User: The target is a four-helix bundle copper-binding protein from Bacillales.

Its sequence: MGVLSGSPSNMDQCIEECLKCARACEECHTACLQEPDVQARITCIKHLNDCAEICFQSAALMARNSQSAKDFCNLCANMCEGCATECDKFQDEYCKECANICRTCANTCRQMAS

The starting nanobody: EVQLVESGGGVVQPGGSLRLSCAASGFTFSRYEMSWVRQAPGKGPEWVSSINDSGSFTLYADSVKGRFTISRDNSKNTLYLQMNSLRPEDTALYYCARDVFYTADGSIRNLKYHSSQGTLVTVSS

The predicted pose of the binder on its target:
Amino acid sequence: MGVLSGSPSNMDQCIEECLKCARACEECHTACLQEPDVQARITCIKHLNDCAEICFQSAALMARNSQSAKDFCNLCANMCEGCATECDKFQDEYCKECANICRTCANTCRQMAS
Amino acid sequence: EVQLVESGGGVVQPGGSLRLSCAASGFTFSRYEMSWVRQAPGKGPEWVSSINDSGSFTLYADSVKGRFTISRDNSKNTLYLQMNSLRPEDTALYYCARDVFYTADGSIRNLKYHSSQGTLVTVSS
Repeated sequence: MGVLSGSPSNMDQCIEECLKCARACEECHTACLQEPDVQARITCIKHLNDCAEICFQSAALMARNSQSAKDFCNLCANMCEGCATECDKFQDEYCKECANICRTCANTCRQMAS
Repeated sequence: EVQLVESGGGVVQPGGSLRLSCAASGFTFSRYEMSWVRQAPGKGPEWVSSINDSGSFTLYADSVKGRFTISRDNSKNTLYLQMNSLRPEDTALYYCARDVFYTADGSIRNLKYHSSQGTLVTVSS
């Protein structure tokens, strides 16, 4: 929930989803590094890192009402979709949860950027 | 195995209402965003509406906004679509789906987990 009063909007929801997604990607990234099969996860780990960064930045731009927010959200949506696809390759519950959060974030960002 | 079973379709006159249901099994329903997708005769699939895991946030395609209401009951693993003010262009096979990537214009980028059966809605006078 933001600090400014008002009814929820597509932008408010997109901010919340981006922050949730950035956290999920950082947690998933950290957990993947602990796994015995980490070498098989290198591509996923790279996507998680990029996805977290773009999601944090997208949330910040939206919170400031930046004119660049829609362009960032379009890129964020594509990166989250790719990240979800990578996380789907692994059976850990945290990968499945991260993938779900990334999918919702991608869809929410596309709605906001349209 | 993911299973999604739709029901509630039928034939109605323009202006009528229908309520669709989708029973889900084989996964933890409460952890997933769910979507309704429709396919009119001779056309590709079109995204209709989505609802997040808790049910706190809903999205609608412009063509149905204000007429359709998506909801879910996580205790019953069931997704719903209340369709009001139905129009002939709403005639389609409706199915629920998981893991859908969609855009605001109703385009679907990837469709993996959905019912193969769906439920038919026919709106005709």

Where is the binding site?

Reply: It is a mostly helical, polar surface around target N100, R103, T104 and N107, flanked by charged residues such as K20, E81, E97 and R110. Numbering is sequential along each chain, without an antibody scheme. Every structure and binding outcome here comes from computation rather than experiment. Each design is compared with the best so far, the reference.

User: Does R109S disrupt the binder's association with the target?

Reply: Yes, predicted association is disrupted. Binder R109 forms a salt bridge with target E81 and lies against target R110, whereas serine only grazes E81. The bridge apparently outweighs any repulsion between the arginines, and R109 stays.

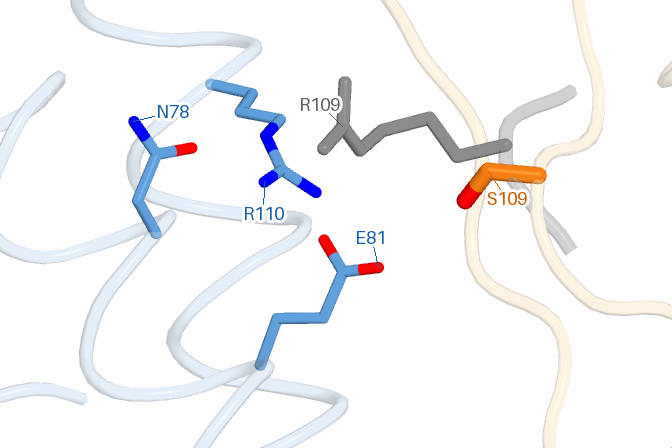
R109S beside target N78, E81 and R110, with the old side chain gray, the new one orange and target residues blue. Dashes in these pictures mark polar contacts in a single prediction; the description keeps to bonds found in a majority of the models.

User: Up, down, or flat: binding after F101M?

Reply: Up, as modelled, so this becomes the reference. Both side chains touch target E81 and R103, but methionine trades A106 for N107. Binder D99 also gains a hydrogen bond to target N100, among other shifts. A flexible chain may fit between these long polar residues better than a rigid ring.

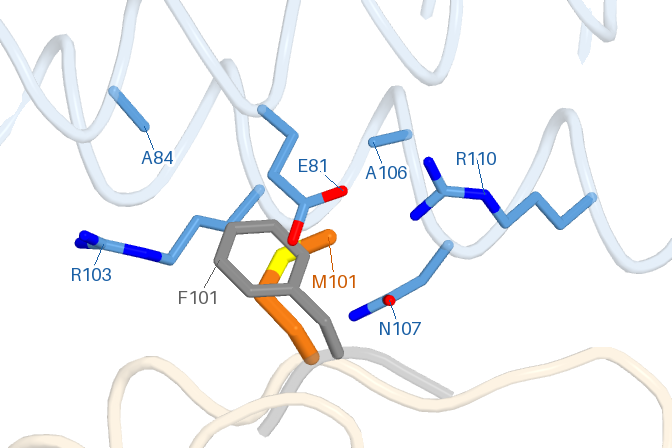
F101M with target E81, R103, A106 and N107.

User: How would you characterise the impact of D99I on the bound state?

Reply: The computed bound state is greatly destabilised. Binder D99 hydrogen-bonds to target N100 and pairs with the charge of R103. Isoleucine still touches R103 but can form neither polar link, which probably explains the loss.

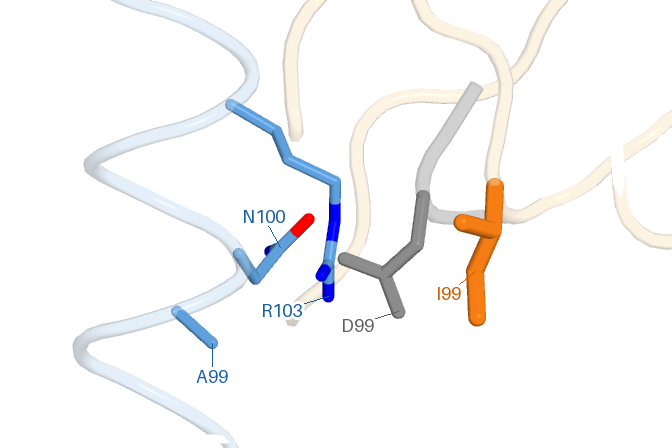
D99I with target A99, N100 and R103.

User: Would K112N give a stronger or weaker binder?

Reply: Weaker, by prediction. Binder K112 forms a salt bridge with target D88, despite the nearby positive charge of target R103. Asparagine, neutral and probably too short, makes no lasting contact.

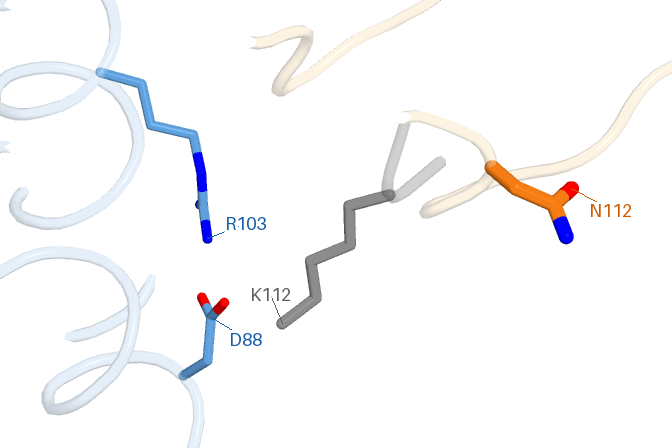
K112N with target D88 and R103.

User: Does D99E disrupt association?

Reply: Yes, modelled association is disrupted. Glutamate keeps the salt bridge to target R103 but loses the hydrogen bond to N100, as isoleucine does. Charge alone seems insufficient, and aspartate's shorter reach may be what suits N100.

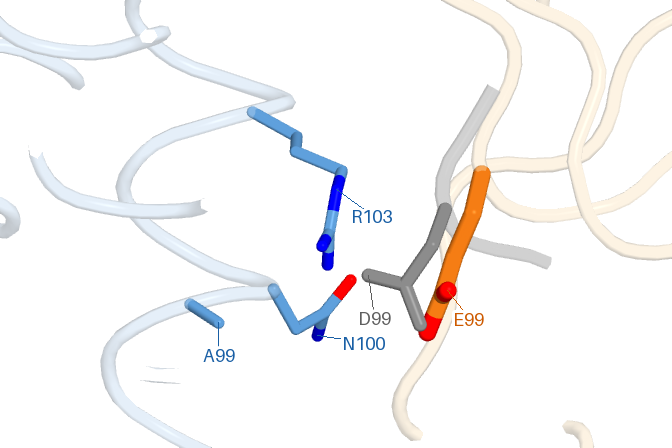
D99E with target A99, N100 and R103.

User: Is binding up, down, or flat after A104V?

Reply: Flat in the predictions, so the reference stands. Binder A104 has a backbone hydrogen bond with target Q111, while valine instead rests against target R110 and S114. The exchange appears roughly even.

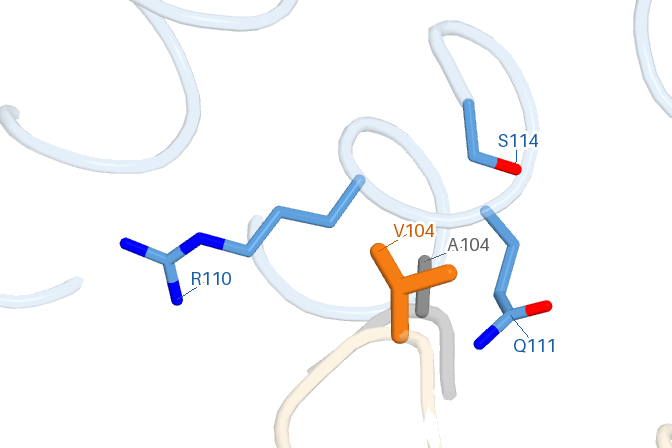
A104V with target R110, Q111 and S114.

User: What does E33S do to the bound state?

Reply: It is predicted to be stabilised, and the replacement is carried forward. Like glutamate, serine hydrogen-bonds to target T104 and has a backbone hydrogen bond with N100. Binder Y32 gains contact with target K96. A small polar residue may let its neighbour settle, though the unchanged contacts at position 33 do not explain the gain.

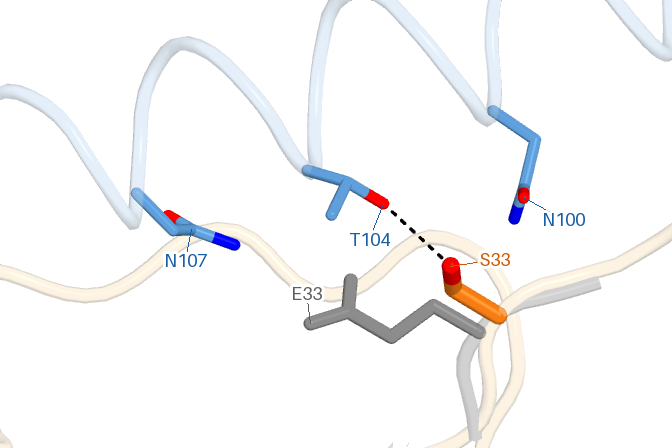
E33S with target N100, T104 and N107.

User: With R98Y, is the binder stronger or weaker?

Reply: Much weaker, as computed. Either residue only brushes target N100, so direct contacts explain little. Binder Y32 loses a hydrogen bond to target E93, and binder D99 comes near the like charge of target D88. R98 may help position the surrounding loops, and it stays.

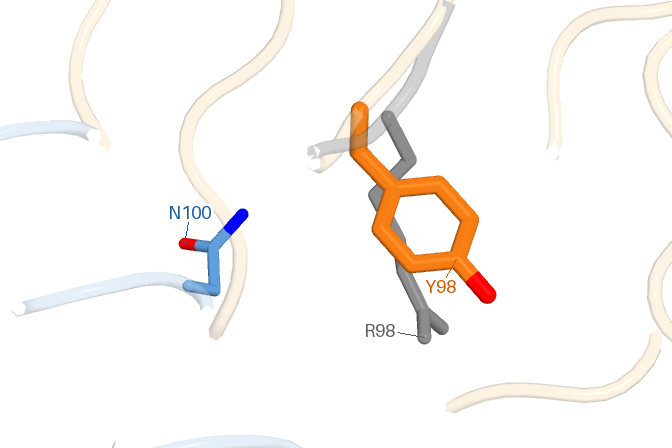
R98Y with target N100.

User: Does K112Q disrupt association?

Reply: No, predicted association is essentially unaffected, and the reference keeps lysine. Glutamine turns the salt bridge with target D88 into a hydrogen bond and removes a positive charge near target R103. Set beside the shorter asparagine, this suggests that reaching D88 matters more than carrying a charge.

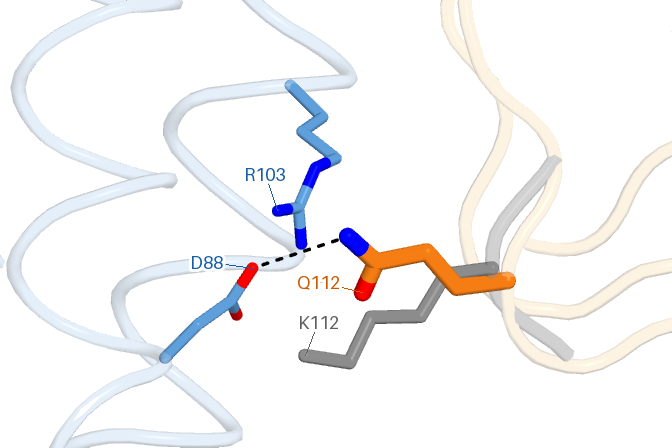
K112Q with target D88 and R103.

User: Up, down, or flat after S54D+A104G+L111S?

Reply: Modelled binding is up, and all three enter the reference. Binder positions 54 and 111 make no persistent target contact before or after. Glycine keeps the backbone hydrogen bond with target Q111, and binder T103 gains one with it too. Meanwhile, binder Y32 loses its hydrogen bond to target E93, and D99 sits less snugly against target N100 and R103. A more pliable loop might help, but no single replacement can be credited.

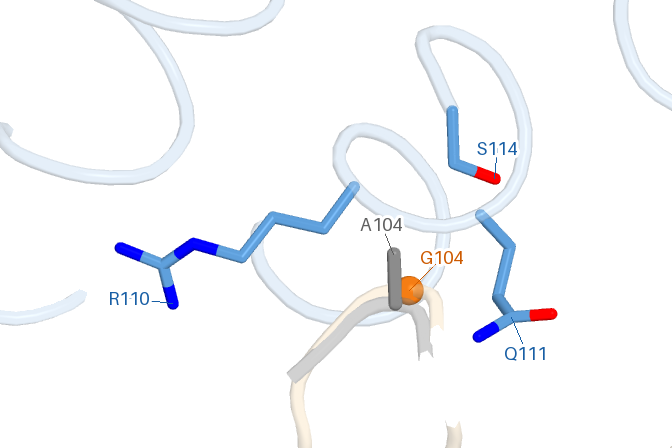
A104G with target R110, Q111 and S114.

User: How does G104P affect the bound state?

Reply: The computed bound state is about unaltered, so glycine stays. Proline leans on target R110 and S114, while binder positions 103 and 104 lose their backbone hydrogen bonds with target Q111. This resembles the trade valine makes.

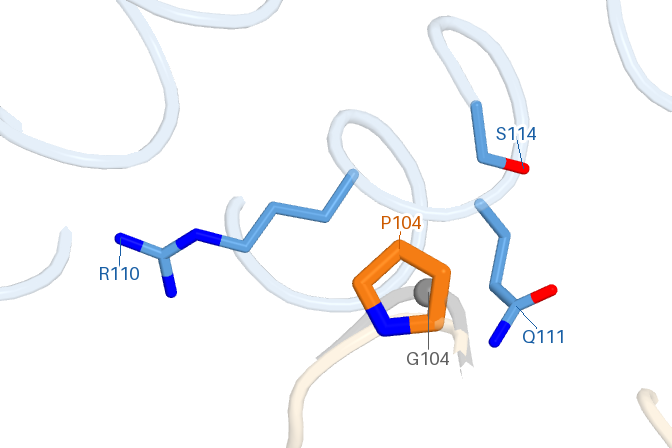
G104P with target R110, Q111 and S114.

User: Would you call the Y32H design stronger or weaker?

Reply: Weaker, by prediction. Binder Y32 lies across target K96, E97 and N100, and histidine loses E97. The smaller ring probably covers this stretch of helix less well, even though binder D99 regains a salt bridge to target R103.

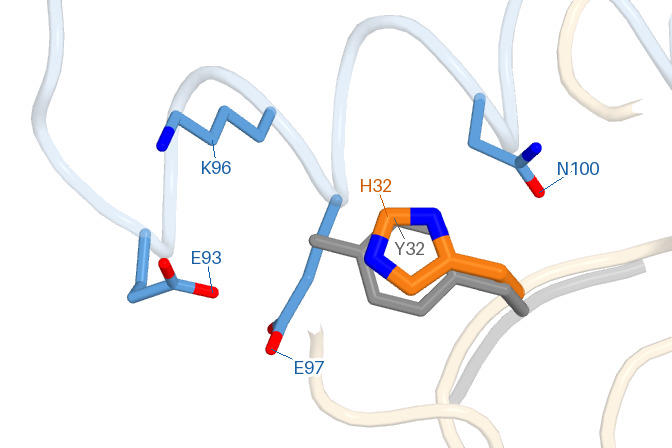
Y32H with target E93, K96, E97 and N100.

User: Does M101F disrupt association?

Reply: Yes, predicted association is severely disrupted. Phenylalanine keeps methionine's contacts with target E81 and R103 and adds A106, so the contacts alone do not explain it. The result does agree with the earlier preference for methionine.

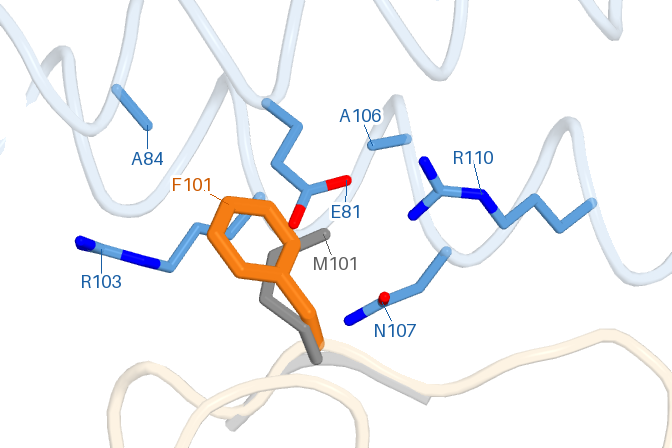
M101F with target E81, R103, A106 and N107.

User: Is binding up, down, or flat with Y32R?

Reply: Far down, as modelled. Arginine still touches target N100 but loses K96 and E97, and brings its positive charge near target R103. Binder D99 also loses its hydrogen bond to N100. Repulsion probably compounds the loss of tyrosine's broad contact.

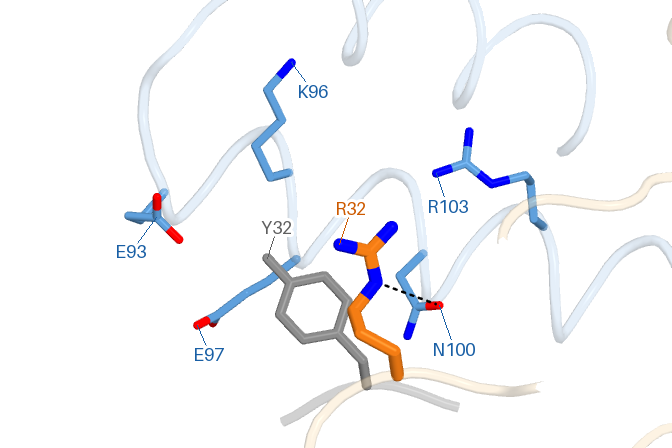
Y32R with target K96, E97, N100 and R103.

User: What is the impact of R31Y+Y102I+G104P on the bound state?

Reply: It is predicted to be greatly destabilised. Binder Y31 gives up arginine's salt bridge to target E97, though it gains contact with E93 and a backbone hydrogen bond with N100. Binder I102 keeps target N107 and adds a backbone hydrogen bond with R110, but loses Q111. Proline also loses Q111 and only skims R110 and S114. Binder Y32 comes away from target K96, E97 and N100. Since G104P alone is neutral, the cost likely lies in the other replacements or the combination.

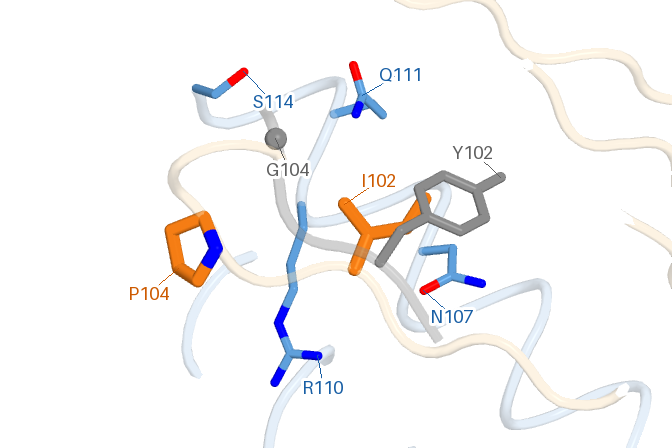
Y102I+G104P with target N107, R110, Q111 and S114.

User: Would M101D make a stronger or weaker binder?

Reply: Much weaker, in the predictions. Aspartate touches target E81 and R103, as methionine does, and adds a salt bridge to R103, but places its negative charge beside E81. That repulsion, with the cost of stripping water from a carboxylate, probably outweighs the bridge.

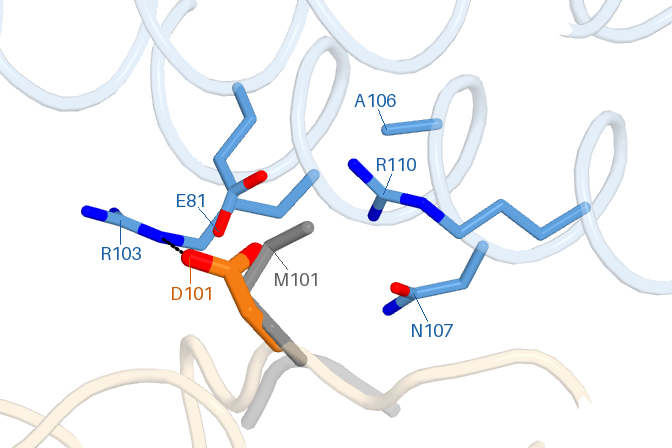
M101D with target E81, R103, A106 and N107.

User: Which design is best overall?

Reply: The one carrying E33S+S54D+F101M+A104G+L111S. It is predicted to bind far better than the start, and its interface is modelled with confidence.

Its sequence: EVQLVESGGGVVQPGGSLRLSCAASGFTFSRYSMSWVRQAPGKGPEWVSSINDDGSFTLYADSVKGRFTISRDNSKNTLYLQMNSLRPEDTALYYCARDVMYTGDGSIRNSKYHSSQGTLVTVSS

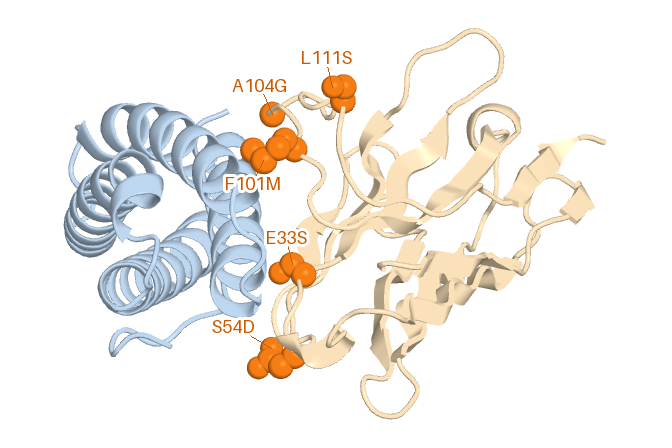
The final complex, with the target pale blue, the binder pale orange and side chains that differ from the start as orange spheres.

User: What does this target want from a binder?

Reply: The predictions favor flexible, uncharged methionine at binder position 101, between target E81 and R103. They also favor aspartate at 99 to hydrogen-bond with target N100, tyrosine at 32 to span target K96, E97 and N100, and small, polar serine at 33 beside target T104.

Around these, they favor arginine at binder 109 for target E81, and a long polar side chain at 112, lysine or glutamine, to reach target D88. The best design also keeps salt bridges from binder R31 and D53 to target E97 and K20 respectively, plus backbone hydrogen bonds with target N107 and Q111. Binder position 104 tolerates several compact residues.

The predictions disfavor phenylalanine or aspartate at binder 101, isoleucine or glutamate at 99, histidine or arginine at 32, and short side chains at 109 or 112. They also favor keeping binder R98 over tyrosine, however little it touches the target.